# Side-chain changes in a nanobody directed at a Salmonella DUF1456 protein

The target is a DUF1456 family protein from Salmonella enterica, or possibly one domain of it. The site considered here is a largely nonpolar helical surface with an adjoining loop.

Target sequence: MNLNSNLKLLASALDLTRRDIAEIVTLGGVAVSSSRADSWMRSPVATKEAMENSGAVHRLGRYREMNEFEFTAFCVGLKLWIDKQHPQE

Starting nanobody sequence: QVQLQESGGGLVQSGGSLRLSCAASRNISRFNNMGWYRQAPGNQRELVASIFSVGYIYYVDSVKGRFTISRDIAENTVYLQMNSLNPEDTAVYYCKGFRVTSDRITDYWGKGTQVTVSS

Predicted starting complex, target first:
């Protein structure tokens, strides 16, 4: 199971921006930036191919795997974030 | 301002057990996340175990089945029960609280407690 793919699916379903994702994960208990959220949303294949074709190994905007701690914070934060968007009462 | 104070560290032989406590000066229910981190000499501080505001618990793989994080909200205390200790667990252990408010994000750290596991 790939946590980055699950994040992408949820972000697409809920129309979340990189900024929204960073806010959600932070609300859930792990401080992250929009740049870190972007790194989770990038294509690992396209990034690898670009590095291989150009020989550049230090390019900005690199793909980064999301770990279980970060994904858990996203899930916790998503519940809290949705509650703020749709308060009961 | 929240103050965190760890206790329960010490010297223990391999295979032994220790229980760490982290006493908070304010309600621990205010934290979005609380947890234990550790730092061995020459290494970066690393996450060990965490408990989220909703009660979900996370452990790093190296401690699963051996360590147990818990909290007592009435006593404003978070615990780390460490069983089956080995020398690789030797480190300074830190308690962390993480809080998000509408206007800021704050980390609260304890001063640390030394855990030394001899072979």
């Amino acid at each position: 199971m790939n946590l980055n793919s699950n994040l992408k699916l949820l972000a697409s379903a809920l129309d979340l921006t990189r900024r929204d994702i960073a806010e959600i994960v932070t609300l859930g208990g792990v401080a992250v930036s929009s740049s870190r959220a972007d790194s989770w949303m990038r294509s690992p294949v396209a990034t690898k191919e670009a590095m291989e074709n150009s020989g550049a190994v230090h390019r900005l905007g690199r793909y980064r795997e999301m770990n279980e701690f970060e994904f858990t914070a996203f899930c916790v934060g998503l519940k809290l974030w949705i509650d703020k968007q749709h308060p009961q009462e | 301002q929240v103050q965190l104070q760890e206790s329960g560290g010490g010297l223990v032989q391999s295979g032994g057990s220790l229980r760490l406590s982290c006493a908070a000066s304010r309600n621990i229910s205010r934290f979005n996340n609380m947890g234990w981190y550790r730092q061995a000499p020459g290494n970066q501080r690393e996450l060990v175990a965490s408990i989220f505001s909703v009660g979900y618990i996370y452990y790093v793989d190296s401690v699963k089945g051996r360590f147990t994080i818990s909290r007592d909200i009435a006593e404003n205390t978070v615990y780390l029960q460490m069983n089956s200790l080995n020398p690789e667990d030797t480190a300074v252990y830190y308690c962390k609280g993480f809080r998000v408010t509408s206007d800021r994000i704050t980390d609260y750290w304890g001063k640390g407690t030394q855990v030394t596991v001899s072979s």

Numbering runs sequentially along each chain and follows no antibody scheme. The target's helices contribute Thr26, Leu27, Gly28, Glu68, Phe69, Thr72, Ala73, Val76 and Leu80, and the loop contributes Gly29 to Ala31. Of the nanobody's three binding loops, CDR1 and CDR3 meet the stretch around target Gly29, while CDR2 mainly covers the surface from Glu68 to Val76.

None of these nanobodies has been made or assayed; all structures and binding effects are computed. Each variant is compared with the parent sequence, meaning the best design up to that point.

## 1. N33R and V54T

In the starting nanobody, Asn33 rests against target Gly29, and Val54 against target Val76. The N33R/V54T variant is predicted to form a looser complex than the parent sequence. It has no reliable pose from which to read contacts. Arginine may be too long for a position so near the target backbone, or threonine too polar opposite Val76.

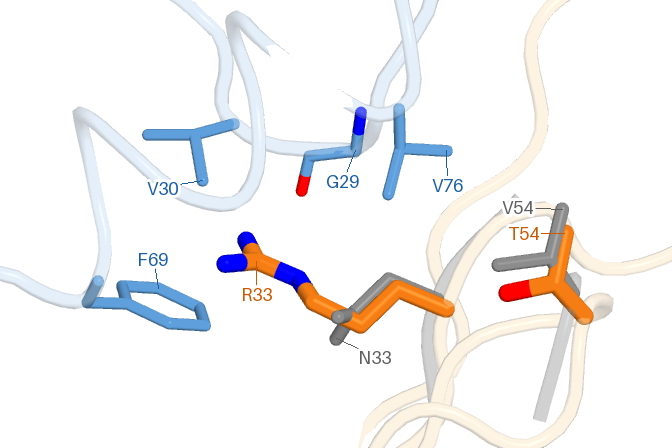
N33R and V54T overlaid on the parent pose near target Gly29 and Val76, with old side chains gray, new ones orange and target residues blue. Dashes in these pictures mark polar contacts in a single prediction; some don't hold up in repeat predictions, and the text doesn't count them.

## 2. F52Y and T101V

Binder Phe52 lies among target Gly28, Phe69, Thr72, Ala73 and Val76, whereas Thr101 in CDR3 has no lasting contact. In the presence of F52Y and T101V, predicted binding is enhanced, and both changes enter the parent sequence.

Tyr52 keeps these contacts except Gly28 and adds a hydrogen bond to the backbone of target Phe69. Binder Asn33 also gains one, to the backbone of target Gly29. Val101 remains unengaged, so the likelier contributor is the tyrosine, whose hydroxyl can anchor the ring without sacrificing aromatic packing.

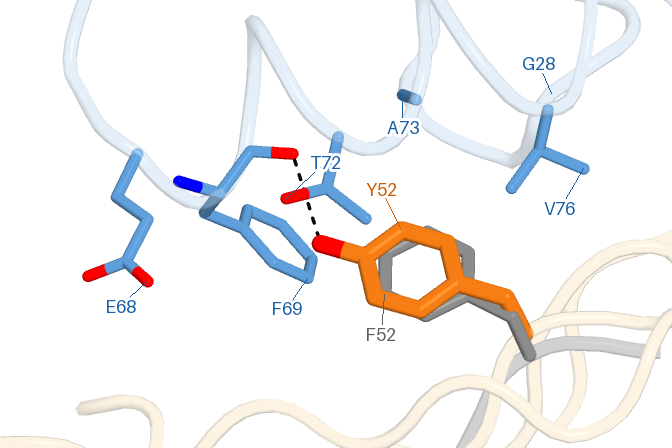
F52Y beside target Gly28, Phe69, Thr72, Ala73 and Val76.

## 3. S53H and I105T

Binder Ser53 grazes target Val76 and Leu80, and Ile105 leans on target Thr26 and Ala31. Set against the parent sequence, the S53H/I105T variant is predicted to bind far more weakly. Its placement is uncertain. Histidine could crowd the helix, or threonine could give up useful nonpolar contact, but the two effects cannot be separated here.

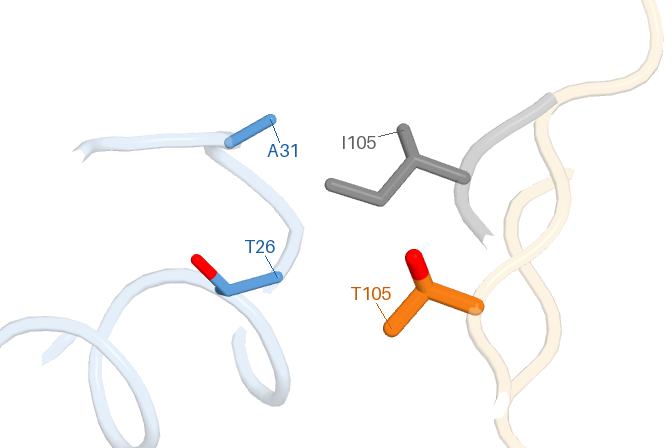
I105T beside target Thr26 and Ala31.

## 4. Y52F and T106S

Y52F removes the hydroxyl from the binder residue bonded to target Phe69, and T106S trims a residue with no steady target contact. With these changes, predicted binding suffers. Phe52 regains contact with target Gly28, but the hydrogen bonds to the Phe69 and Gly29 backbones both disappear, which plausibly explains the decline.

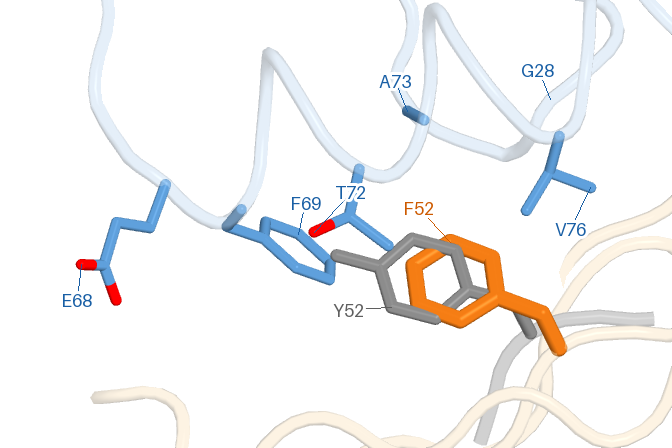
Y52F among target Gly28, Phe69, Thr72, Ala73 and Val76.

## 5. N33A and Y52F

Binder Asn33 and Tyr52 bond to the backbones of target Gly29 and Phe69, respectively. With N33A and Y52F on the binder, computed affinity falls far below that of the parent sequence. No dependable pose emerges. Neither new side chain can form a hydrogen bond, and alanine probably also gives up packing against the loop.

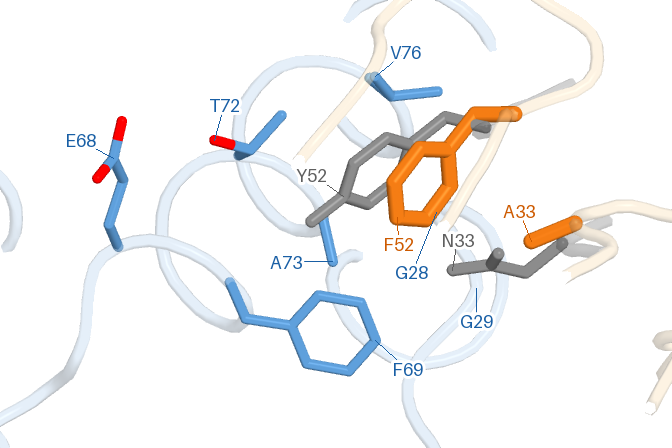
N33A and Y52F overlaid on the parent pose near target Gly29, Phe69 and Thr72.

## 6. N33H

N33H alone puts an imidazole ring in place of the binder amide that touches and bonds to target Gly29. This variant is expected to show much weaker binding than the parent sequence. Its contacts cannot be assigned; in this sequence, the larger ring may be hard to accommodate beside the loop.

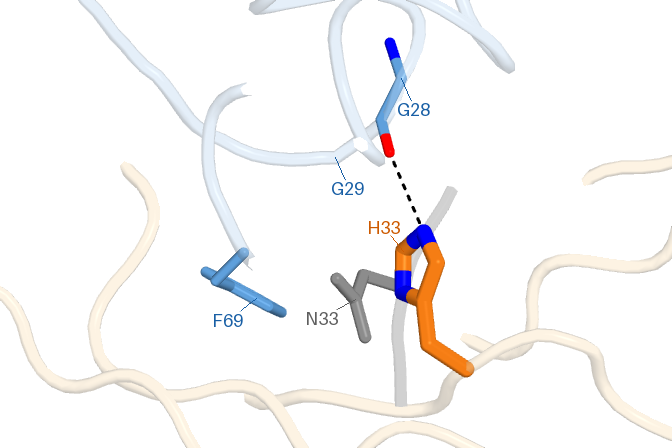
N33H beside target Gly28, Gly29 and Phe69.

## 7. Y52K and Y56F

Binder Tyr52 covers the target helix from Phe69 to Val76, and Tyr56 lies against target Thr72. The modelled complex with the Y52K/Y56F variant is far less tight than with the parent sequence. Its geometry is unresolved. A flexible, charged lysine seems a poor substitute for a ring on this nonpolar patch, although the lost hydroxyl at position 56 may also matter.

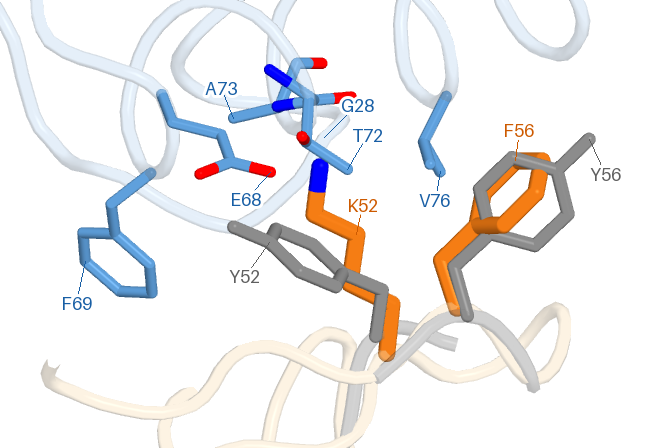
Y52K and Y56F overlaid on the parent pose near target Phe69, Thr72 and Val76.

## 8. N32F and Y52S

Binder Asn32 bonds to the backbone of target Leu27, and Tyr52 to that of Phe69. In the presence of N32F and Y52S, predicted binding is greatly diminished. No clear arrangement is found. Phenylalanine cannot reproduce an amide's hydrogen bonding, and serine is probably too short to replace either the packing or the bond of tyrosine.

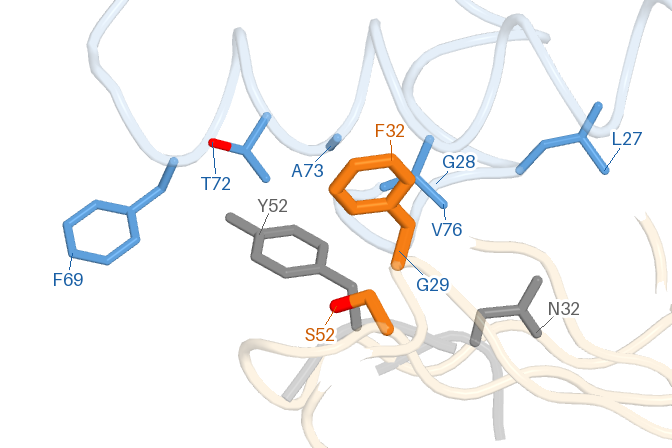
N32F and Y52S near target Leu27, Phe69, Thr72 and Val76.

## 9. T106S

T106S removes a methyl group from binder Thr106, which makes no persistent contact with the target. Against the parent sequence, the variant is computed to bind much more weakly. It lacks a trustworthy pose, and the contacts do not explain the result, especially as the same change does less harm alongside Y52F in variant 4.

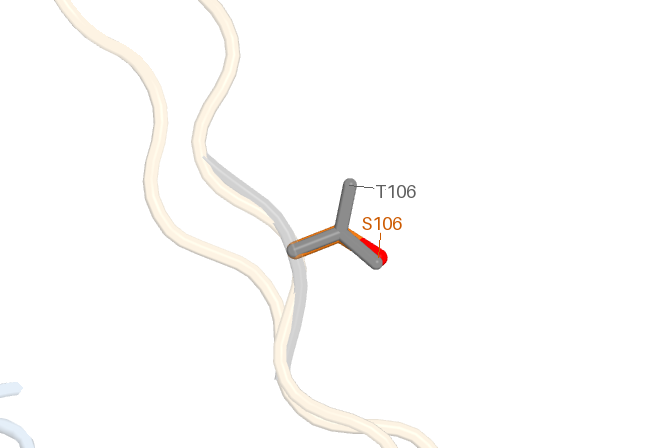
T106S overlaid on the parent pose, with no target residue near enough to draw.

## 10. Y52F

Y52F by itself removes only the hydroxyl of binder Tyr52, the residue bonded to target Phe69. Predicted binding suffers with this change. The ring still meets target Phe69, Thr72, Ala73 and Val76 and again reaches Gly28, but its hydrogen bond is lost, as is the one from binder Asn33 to target Gly29. This isolates the benefit of the hydroxyl and suggests that it also helps seat CDR1 against the loop.

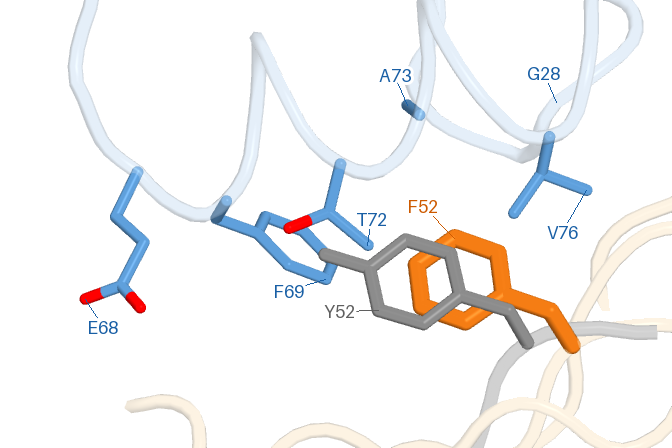
Y52F beside target Gly28, Phe69, Thr72, Ala73 and Val76.

## 11. Y52N and Y58I

Binder Tyr52 and Tyr58 both touch target Phe69, and Tyr58 also meets Glu68. With Y52N and Y58I, predicted affinity drops sharply relative to the parent sequence. The variant cannot be placed with confidence. Removing both rings probably leaves too little surface against the helix.

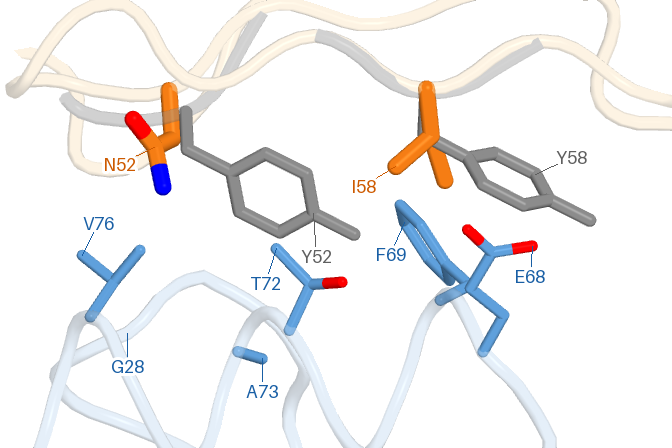
Y52N and Y58I overlaid on the parent pose near target Glu68, Phe69 and Thr72.

## 12. S53D and Y56S

Binder Ser53 sits at the fringe of target Val76 and Leu80, while Tyr56 covers target Thr72. The S53D/Y56S variant is expected to bind far more weakly than the parent sequence. Its new contacts are unknown. Aspartate would bring a charge near nonpolar side chains, and serine may fall short of Thr72.

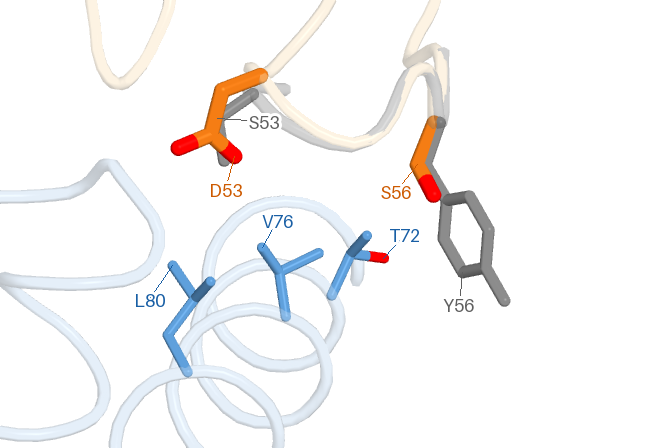
S53D and Y56S overlaid on the parent pose near target Thr72, Val76 and Leu80.

## 13. Y58S and V100D

Binder Tyr58 lies against target Glu68 and Phe69, and Val100 against target Thr26. The Y58S/V100D complex is predicted to be much less tight than that of the parent sequence. No settled pose results. Serine would remove a broad packing surface, while aspartate would be costly to shield from water, and either could be responsible.

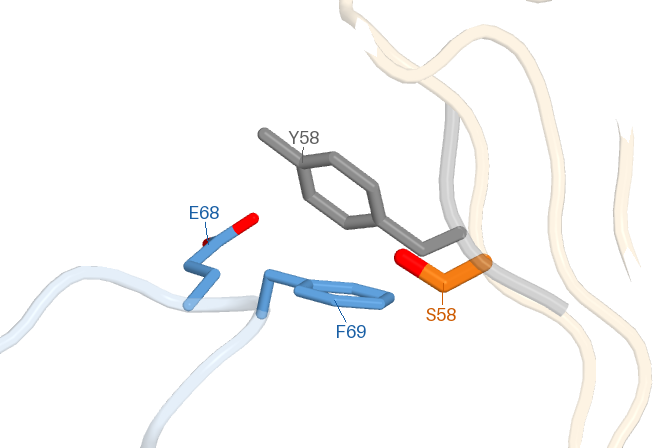
Y58S beside target Glu68 and Phe69.

## 14. N32F and F98L

Binder Asn32 bonds to the backbone of target Leu27, and Phe98 rests on target Gly29 and Ala31. With N32F and F98L present, modelled binding is strongly diminished. The binding mode is uncertain. Loss of the hydrogen bond is one possible cause; another is that branched leucine fits the loop less well than a flat ring.

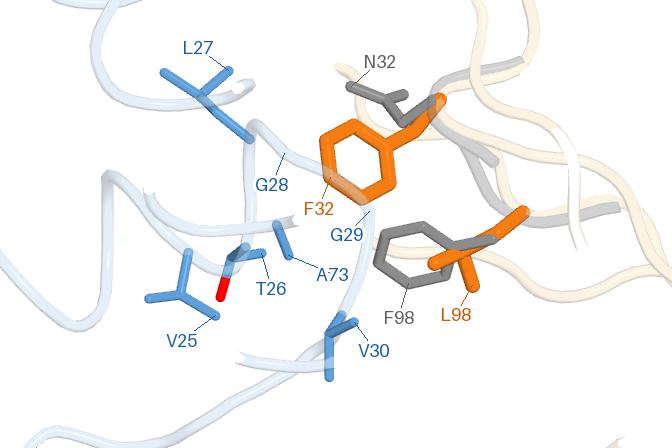
N32F and F98L overlaid on the parent pose near target Thr26, Leu27 and Gly29.

## 15. I57P

Binder Ile57 has no stable target contact, but lies between Tyr56 and Tyr58, which both do. Compared with the parent sequence, the I57P variant is predicted to bind more tightly, and the change is carried forward. Pro57 makes no steady contact either, so direct interactions do not explain the gain. Proline restricts backbone rotation and may hold the flanking tyrosines in a favorable arrangement.

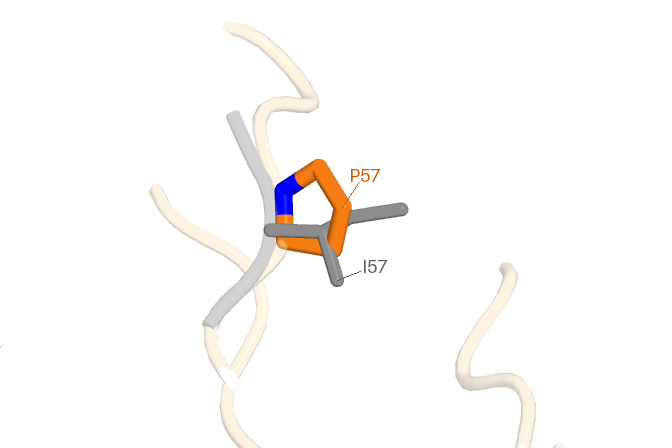
I57P, with no target residue near enough to draw.

## 16. Y58R and F98L

In the new parent sequence, Tyr58 meets target Glu68 and Phe69, and Phe98 meets target Thr26, Gly29 and Ala31. Under Y58R and F98L, predicted binding suffers severely. There is no credible pose. Arginine might in principle pair with Glu68, but any such attraction apparently fails to offset the loss of two aromatic rings.

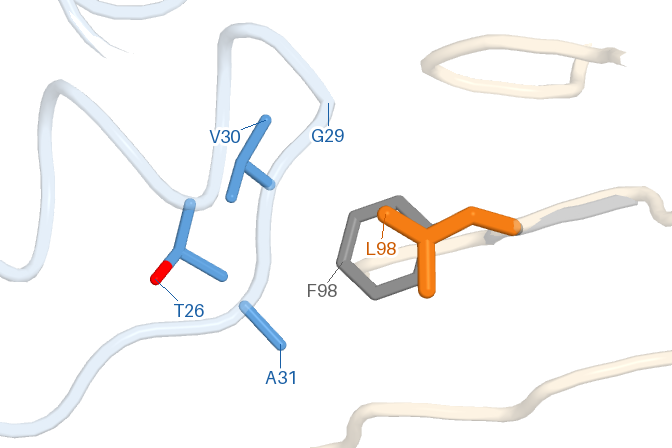
F98L overlaid on the parent pose near target Thr26, Gly29 and Ala31.

## 17. V54M and Y58K

Binder Val54 touches target Val76, and Tyr58 touches target Glu68 and Phe69. With V54M and Y58K, computed affinity is greatly decreased relative to the parent sequence. The interface is poorly defined. Methionine may be too long for its space, or lysine may fail to replace the ring's packing on Phe69.

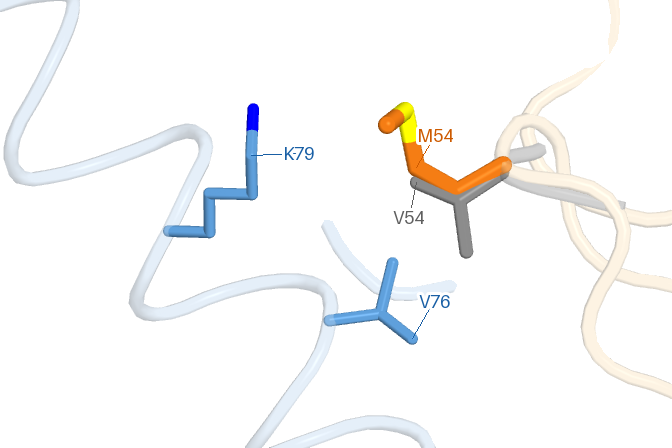
V54M overlaid on the parent pose near target Val76 and Lys79.

## 18. N33H and I105T

Binder Asn33 bonds to target Gly29, and Ile105 contacts target Thr26 and Ala31. The N33H/I105T variant is expected to show stronger binding than the parent sequence, and both changes are kept.

His33 preserves the bond to the Gly29 backbone and also reaches target Phe69, which binder Ser50 no longer touches. Thr105 only brushes target Thr26. The ring's bridge between loop and helix may help, but N33H alone is strongly unfavorable in variant 6, as is I105T with S53H in variant 3. Histidine may therefore fit only with the smaller Thr105, with Pro57, or with both.

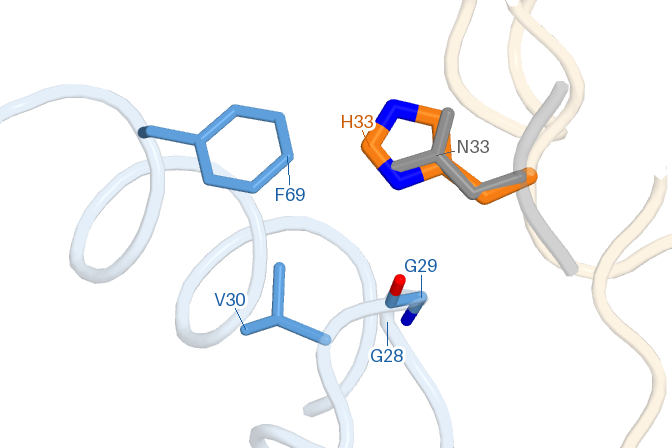
N33H beside target Gly28, Gly29, Val30 and Phe69.

## The resulting design and the preferences of the site

The best design carries N33H, F52Y, I57P, T101V and I105T. It is predicted to bind far better than the starting nanobody, with moderate confidence in the modelled interface.

Final sequence: QVQLQESGGGLVQSGGSLRLSCAASRNISRFNHMGWYRQAPGNQRELVASIYSVGYPYYVDSVKGRFTISRDIAENTVYLQMNSLNPEDTAVYYCKGFRVVSDRTTDYWGKGTQVTVSS

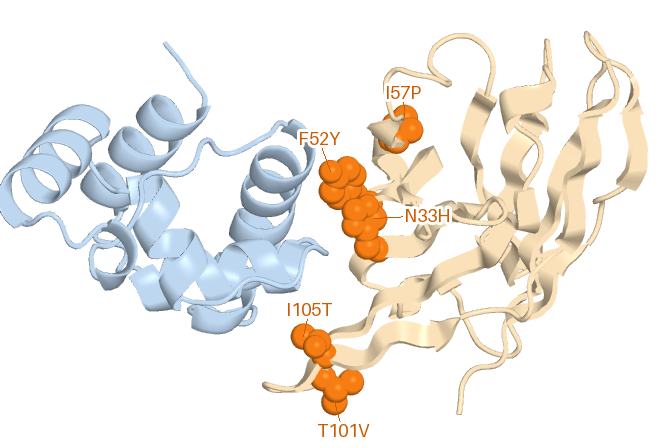
The final complex, with the target pale blue, the binder pale orange and side chains that differ from the start as orange spheres.

The predictions favor a binder that combines aromatic packing with hydrogen bonds to the target backbone. The clearest case is binder position 52, where tyrosine covers the helix, bonds to target Phe69 and outperforms phenylalanine. Around it, binder Leu47, Val54, Tyr56 and Tyr58 supply nonpolar and aromatic surface against target Glu68, Phe69, Thr72 and Val76, and proline is favored at position 57 between the two tyrosines.

Near the target loop, the favored CDR1 residues are hydrogen bonding ones: Asn32 for target Leu27, and asparagine or, in the final background, histidine at position 33 for target Gly29. Binder Phe98 and Val100 add hydrophobic cover around target Thr26.

The predictions disfavor variants that replace the rings at binder positions 52, 56, 58 or 98 with small, aliphatic or charged side chains, or that bring charge to the nonpolar patches. Because those changes come in pairs, their individual costs remain uncertain. Positions without target contacts, such as binder Thr106, also call for caution, and each change is best judged in the sequence that will carry it.